The target is a DUF1844 domain-containing protein from Planctomycetota, possibly a single domain of it.

Target sequence: MPATIQAPLDMVESIAAMRLPPKADGYLQNLMDRNNEGDLTEQEREELEALVEISETIALLRSQALDLLGRRP

Starting nanobody (VHH), numbered sequentially along the chain: QVQLAESGGGLVQAGGSLRLSCAASGRLSGFNSIGWFRQAPGKERDFVAGIDIESGTTYYADSVKGRFTITRDNYKNTLYLQMDSLKPEDTAVYYCKGTRIDRKERLVTVVWGQGTLVTVSS

A model of the two together, with the target as the first chain:
Amino acid sequence: MPATIQAPLDMVESIAAMRLPPKADGYLQNLMDRNNEGDLTEQEREELEALVEISETIALLRSQALDLLGRRP
Amino acid sequence: QVQLAESGGGLVQAGGSLRLSCAASGRLSGFNSIGWFRQAPGKERDFVAGIDIESGTTYYADSVKGRFTITRDNYKNTLYLQMDSLKPEDTAVYYCKGTRIDRKERLVTVVWGQGTLVTVSS
């Protein structure tokens, strides 16, 4: 079935520009670096997993917004 | 509103070829981009190939590079996907998608076709 979808351009552009906030991104990078060195506590390992999931969700949403804007790949 | 309709799907042996058509009810130049997506049973709809209408730049998923080719006929307002060296993994419903960005009205419009089934047997 054919479909037509419309969305506000400003909303789509905002999602396409979405990034993990700087403090969270910095903490994620720190955790990733220390994980590579085997230097995480169990709690920090759990925090790393959560931040990776959030980062992946943001990346997915950003990719979907870019698809709507015709900016692929 | 412009509509898209796919055709050309069917059953083909592995190694064979098919050409899909995406006919627009209006001018292709009304879109910023047009492309092909596919959805295999039980899977998400994946990007296959696309073209930026203004620049003519084409894009391909890694899985189809060298085997699939986008062409267009602006007079017939039709986009084509030439699919060569087909594999069973290419079996999917293929969808045409067009995107129009209206900066004056501040809208993004996405148009999907109905899909055309491609089955590649081993």
């Amino acid at each position: 079935m054919p479909a037509t979808i419309q969305a506000p351009l400003d909303m789509v552009e905002s999602i396409a520009a979405m990034r993990l906030p700087p403090k969270a991104d910095g903490y994620l990078q720190n955790l990733m670096d220390r994980n590579n060195e085997g230097d995480l506590t169990e709690q920090e390992r759990e925090e790393l997993e959560a931040l990776v999931e959030i980062s992946e969700t943001i990346a997915l949403l950003r990719s979907q917004a870019l698809d709507l804007l015709g900016r692929r790949p | 509103q412009v509509q898209l309709a796919e055709s050309g799907g069917g059953l083909v042996q592995a190694g064979g070829s098919l050409r899909l058509s995406c006919a627009a009810s209006g001018r292709l130049s009304g879109f910023n981009s047009i492309g092909w997506f596919r959805q295999a049973p039980g899977k998400e709809r994946d990007f296959v190939a696309g073209i930026d209408i203004e620049s003519g730049t084409t894009y391909y998923a890694d899985s189809v590079k060298g085997r699939f080719t986008i062409t267009r006929d602006n007079y017939k307002n039709t986009l084509y996907l030439q699919m060569d060296s087909l594999k069973p993994e290419d079996t999917a419903v293929y969808y045409c998608k067009g995107t129009r960005i209206d900066r004056k009205e501040r809208l993004v419009t996405v148009v999907w076709g109905q899909g055309t089934l491609v089955t590649v047997s081993s």

Nothing here has been measured: every structure and every effect on binding is a prediction.

The first mutant is T99→S/R106→K/L107→I, all in the binder's CDR3. T99 rests against target L69, R106 makes a backbone hydrogen bond with target L9, and L107 grazes the target from Q6 to L9. Given these substitutions, the mutant is expected to surpass the starting design in binding, and it becomes the parent.

S99 now hydrogen-bonds to the backbone of target L68, K106 keeps the backbone bond, and I107 stays peripheral. Binder S33 also gains a bond to the backbone of target G70. The smaller serine may fit better against the target's helix end, though its effect is not isolated.

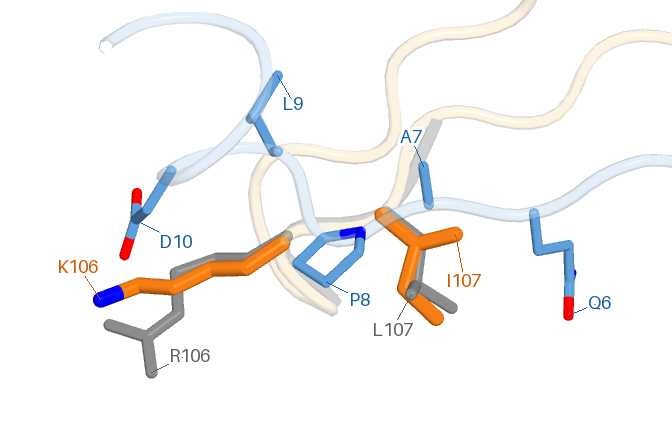
R106→K and L107→I beside target Q6 to D10, with old side chains gray, new ones orange and target residues blue. Each close-up shows one of several predicted models, with close polar atoms joined by dashes; the text counts only contacts that most of the models share.

In T57→S/I101→V, binder T57 in CDR2 has no lasting target contact, while I101 in CDR3 lies against target L9 and L69. The model would expect improved binding, and both substitutions are carried forward.

S57 remains uninvolved, and V101 covers the same leucines with less bulk. Binder K97 trades a hydrogen bond to the backbone of target D67 for a salt bridge with its side chain, S99 settles against target L68, and S33 lets go of target G70. Valine may allow a closer fit.

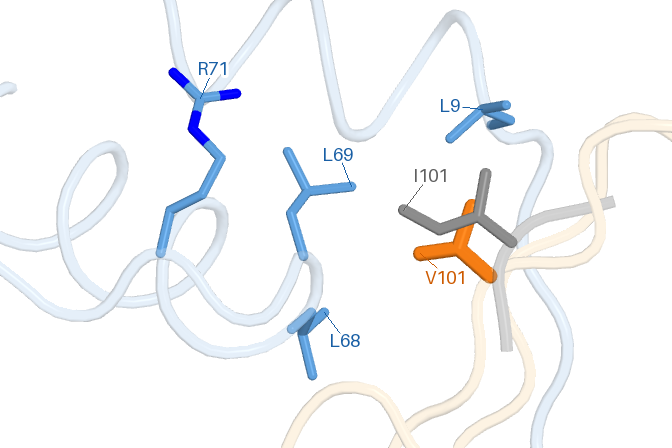
I101→V with target L9, L68, L69 and R71.

N32→L/Y59→W/V111→W spans all three CDRs. Binder N32 skims target L68 to G70, Y59 leans on target R72, and V111 brushes target A3 and T4. With these substitutions, the binder is expected to bind much less tightly, so the parent stays.

W59 still meets target R72, W111 presses on target T4, and L32 remains marginal. The contacts do not explain so large a drop, although the added bulk may fit poorly.

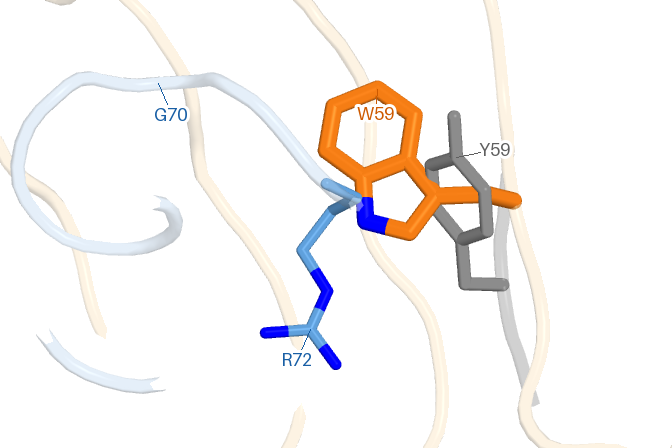
Y59→W with target G70 and R72.

N32→R/S33→T/T109→D alters the lightly engaged N32 and two hydrogen-bonding residues: S33 in CDR1 now bonds to target D67, and T109 in CDR3 bonds to and lies against target Q6. This mutant is expected to fall far short of the parent in binding and is dropped.

The model cannot place it reliably on the target. Threonine could crowd the spot beside target D67, and aspartate suits a strand less well than threonine, but no single cause can be assigned.

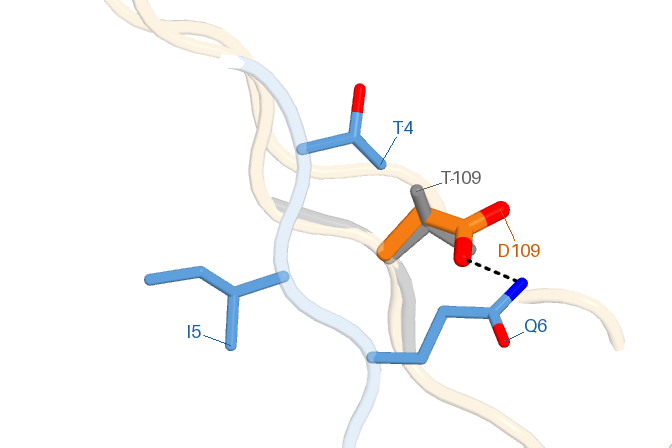
T109→D with target T4, I5 and Q6.

In D52→A/I107→T, the binder's D52 in CDR2 sits near the like charge of target D67, and I107 only brushes target Q6, A7 and L9. The model would expect essentially unaltered binding, and the parent is retained.

A52 grazes target G70, T107 touches as lightly as isoleucine, and the binder's framework Q114 gains a backbone bond with target M1. Removing the charge repulsion brings no net benefit in this combination.

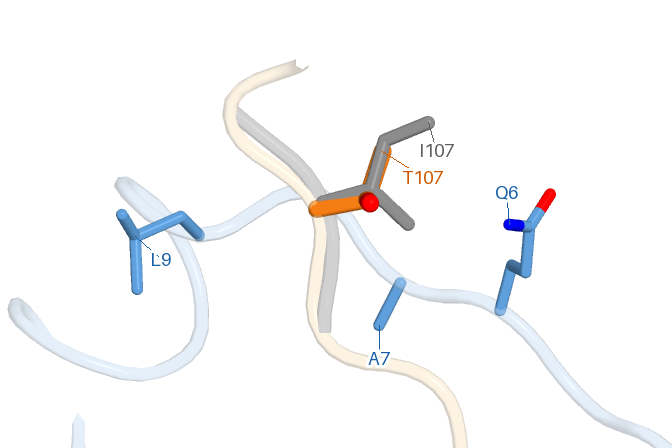
I107→T with target Q6, A7 and L9.

K106→I/I107→Y changes neighbors in CDR3, the lysine whose backbone bonds to target L9 and the peripheral isoleucine. With this pair, the binder is expected to bind far less tightly, and neither substitution is kept.

No trustworthy pose emerges. Binder residues 108 to 112 pair with the target's N-terminal segment as a β-strand, and two changes just ahead of that stretch may disturb its shape.

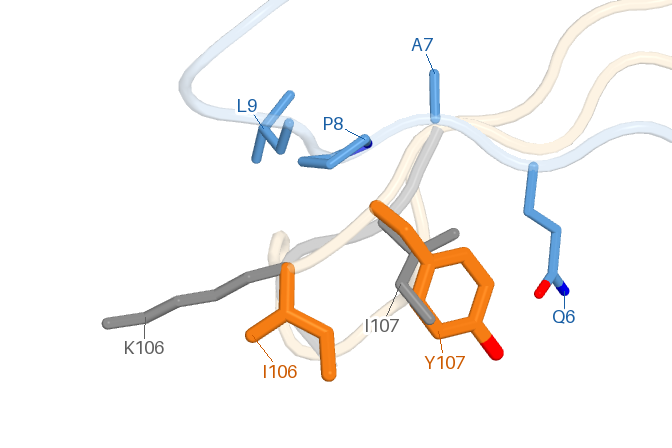
K106→I and I107→Y with target Q6 to L9.

I107→W/V110→T combines the same peripheral site with CDR3's V110, which pairs through its backbone with target I5 and rests its side chain on target L68. The mutant is expected to fall short of the parent in binding and is set aside.

W107 lies against target Q6, while T110 keeps the pairing and hydrogen-bonds to the backbone of target L68. Binder S33 and K97 regain their bonds to the target backbone, but K97 loses its salt bridge and S99 its packing against target L68. The extra hydrogen bonds apparently do not make up for these losses.

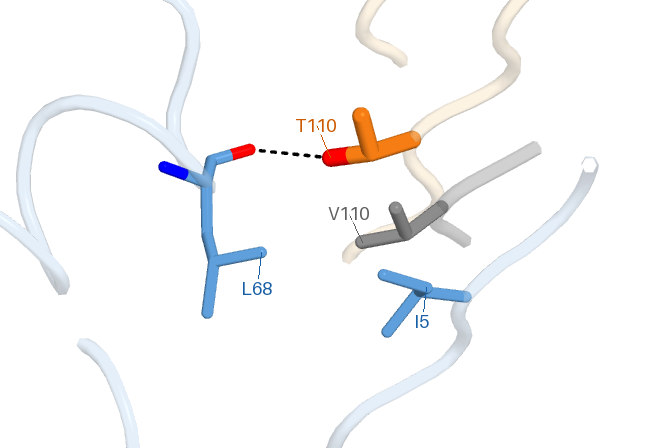
V110→T with target I5 and L68.

S33→G/S99→V removes two binder hydroxyls. S33 bonds to target D67, while S99 nestles against target L68 and bonds to its backbone. The model would expect sharply diminished binding, so the parent is unchanged.

The complex is too uncertain for its contacts to be read. Valine cannot make serine's hydrogen bond and needs more room, which is a plausible cause, although glycine's share is not separated here.

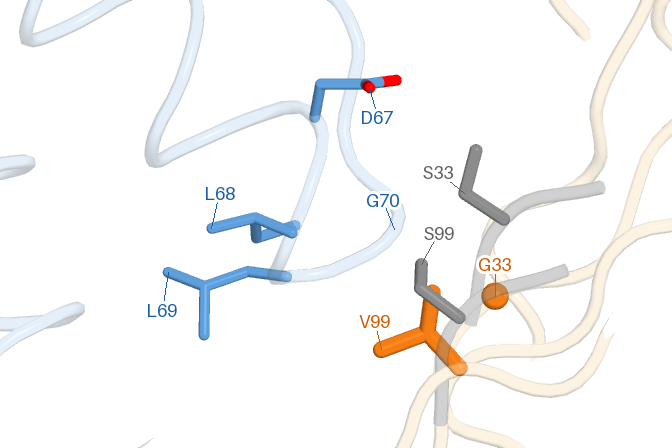
S33→G and S99→V with target D67 to G70.

In V101→E/T109→F, binder V101 covers target L9 and L69, and T109 bonds to target Q6. With these substitutions, the binder is expected to bind much more weakly, and the mutant is discarded.

The model finds no dependable arrangement. Glutamate would put a charge against two leucines and near target E13, a likely penalty. Phenylalanine also replaces a small polar strand residue with a large ring.

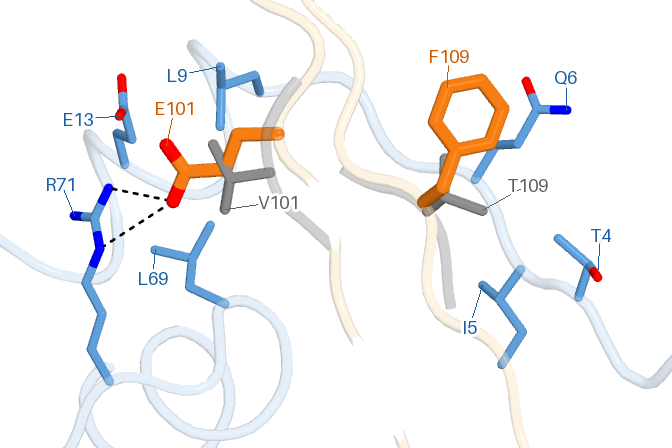
V101→E and T109→F with target T4 to Q6, L9, E13, L69 and R71.

E54→K/G56→S/R103→Y changes two CDR2 residues that have no persistent target contact, along with CDR3's R103, which forms a salt bridge with target E13. This mutant is expected to surpass the parent in binding and takes its place.

K54 and S56 stay out of contact. Y103 gives up the salt bridge but lies on target L9 and hydrogen-bonds to target R71, whose positive charge was close to R103 in the starting design. Binder D52 gains a bond to the backbone of target R72. Tyrosine seems well suited to this mixed nonpolar and charged surface, though the CDR2 substitutions may contribute indirectly.

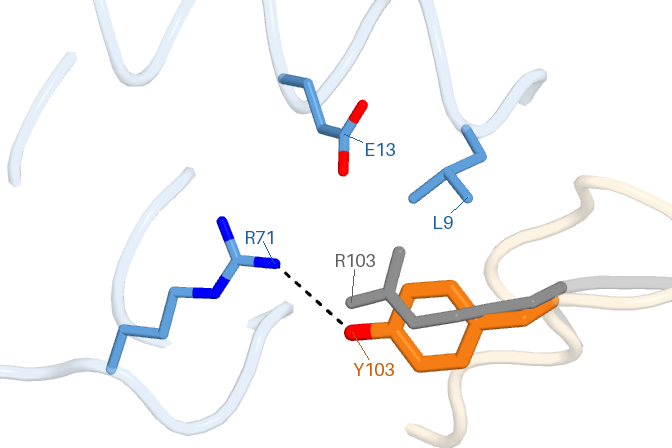
R103→Y with target L9, E13 and R71.

N32→D/T109→I/V111→I replaces the binder's lightly touching N32 and V111, together with T109, the partner of target Q6. The model would expect about the same binding, and the parent stays.

D32 and I111 remain marginal. I109 loses the hydrogen bond and only skims target T4 to Q6. That bond therefore looks dispensable, perhaps because isoleucine, β-branched like threonine, still favors the strand.

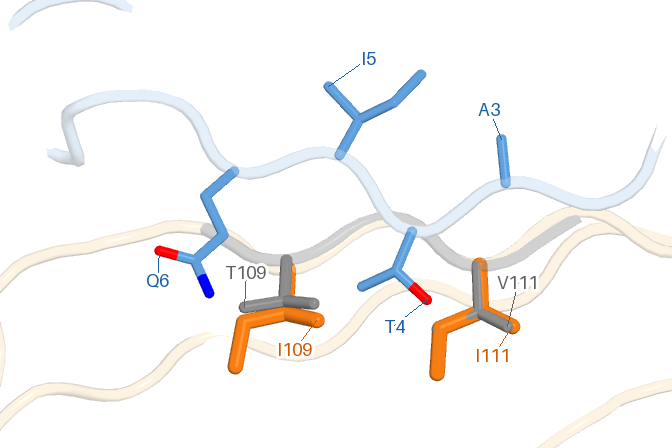
T109→I and V111→I with target A3 to Q6.

S99→T/K106→F restores the original threonine where binder S99 bonds to and rests on target L68, and replaces the lysine paired with target L9. With both in place, the binder is expected to bind far less tightly, and neither is adopted.

The binder docks differently. T99 has no lasting contact, and F106 lies against target R19, L20, D25, S55, I58 and A59. Since threonine was compatible with the original pose, the exposed phenylalanine may be what draws the binder to another surface.

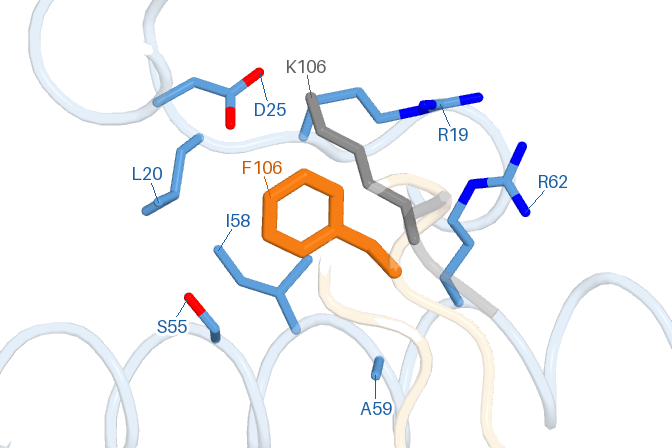
K106→F with target R19, L20, D25, S55, I58, A59 and R62, the parent superimposed on the mutant's pose.

In D52→P/I107→F/V110→K, binder D52 sits near target D67, touches G70 and bonds to the backbone of R72. Binder I107 now rests on target Q6, and V110 engages target I5 and L68. The mutant is expected to fall well short of the parent in binding and is not pursued.

P52 and F107 make only glancing contact. K110 keeps the backbone pairing but brings a charge beside target L68, probably at a cost. Binder F47 loses its contact with target R72, while Y59 and S33 lose bonds to the backbone of target R72 and D67, respectively. Proline may be distorting this side of the interface.

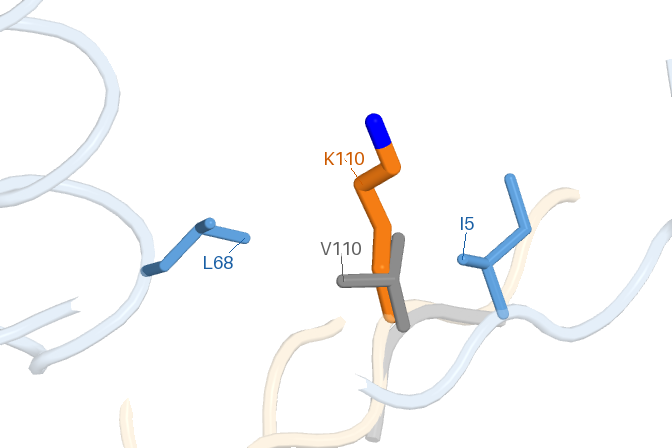
V110→K with target I5 and L68.

S33→R/D52→Q/V108→I enlarges three binder residues. S33 bonds to the side chain and backbone of target D67, D52 meets target G70 and R72, and V108 in CDR3 pairs with target A7 while lying against L9 and V12. The model would expect greatly diminished binding, so the parent stands.

No reliable pose is found. Arginine might in principle pair with target D67, but these sites may simply lack room for longer side chains.

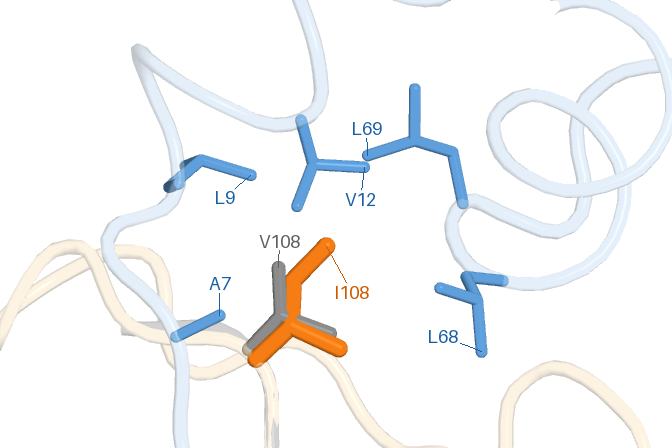
V108→I with target A7, L9, V12, L68 and L69.

D52→Q/S99→M replaces the binder's aspartate beside target G70 and R72 and its serine bonded to target L68. With these substitutions, the binder is expected to bind much less tightly, and the parent is kept.

Again the placement is uncertain. Methionine sacrifices the hydrogen bond and adds bulk, while glutamine removes a charge but lengthens the side chain. Either could crowd the target's helix end and the loop that follows.

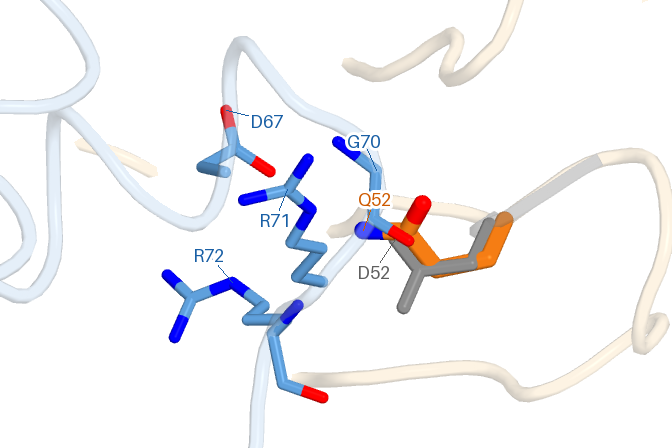
D52→Q with target D67, G70, R71 and R72, the mutant superimposed on the parent's pose.

S33→G/D52→A brings together two substitutions seen earlier with other partners. Binder S33 bonds to target D67, and D52 lies near that same acid while contacting target G70 and R72. The mutant is expected to surpass the parent in binding, and both substitutions are kept.

G33 only grazes target D67 and G70, and A52 rests on G70. Binder Y59 gives up its bond to the backbone of target R72 to lie against and hydrogen-bond with target D67. Trimming both side chains may open space for the tyrosine while relieving charge repulsion. Alanine brought no gain earlier with S33 present, so the benefit seems to depend on context. Glycine's acceptance here also points to valine as the likelier problem in S33→G/S99→V.

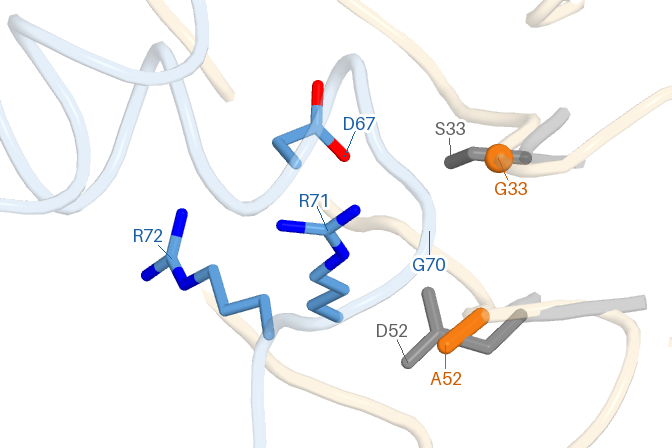
S33→G and D52→A with target D67, G70, R71 and R72.

This mutant is the best design overall, predicted to bind far better than the starting nanobody, with moderate confidence in the modelled interface. It carries S33→G/D52→A/E54→K/G56→S/T57→S/T99→S/I101→V/R103→Y/R106→K/L107→I.

Final sequence: QVQLAESGGGLVQAGGSLRLSCAASGRLSGFNGIGWFRQAPGKERDFVAGIAIKSSSTYYADSVKGRFTITRDNYKNTLYLQMDSLKPEDTAVYYCKGSRVDYKEKIVTVVWGQGTLVTVSS

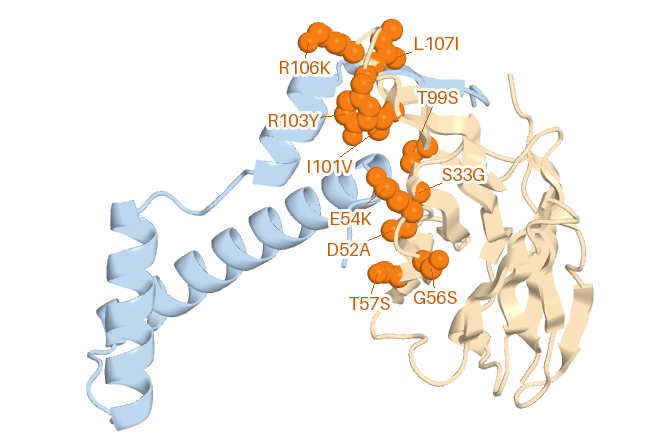
The whole final complex, with the target pale blue, the binder pale orange and side chains that differ from the start as orange spheres.

The predictions favor a binder that pairs with the target's N-terminal segment, through backbone bonds from binder K106, V108, V110 and W112 to target L9, A7, I5 and A3. Compact nonpolar side chains suit the adjoining hydrophobic surface, with binder V101, V108 and V110 covering target L9, V12, L68 and L69. Tyrosine at binder position 103 serves both target L9 and R71, and either threonine or isoleucine appears acceptable at 109.

Around the target's helix end and C-terminal loop, the model prefers small binder residues: serine at 99 to bond with the backbone of target L68, and glycine at 33 together with alanine at 52. Binder K97 and Y59 then engage target D67, while F47 and Y59 lie against target R72.

The predictions argue against longer side chains at binder positions 33, 52 and 99, charged or polar ones at 101 and 110, hydrophobic ones at 106, and aromatic rings at 107. These were all tried alongside other substitutions, so each is a caution drawn from combinations.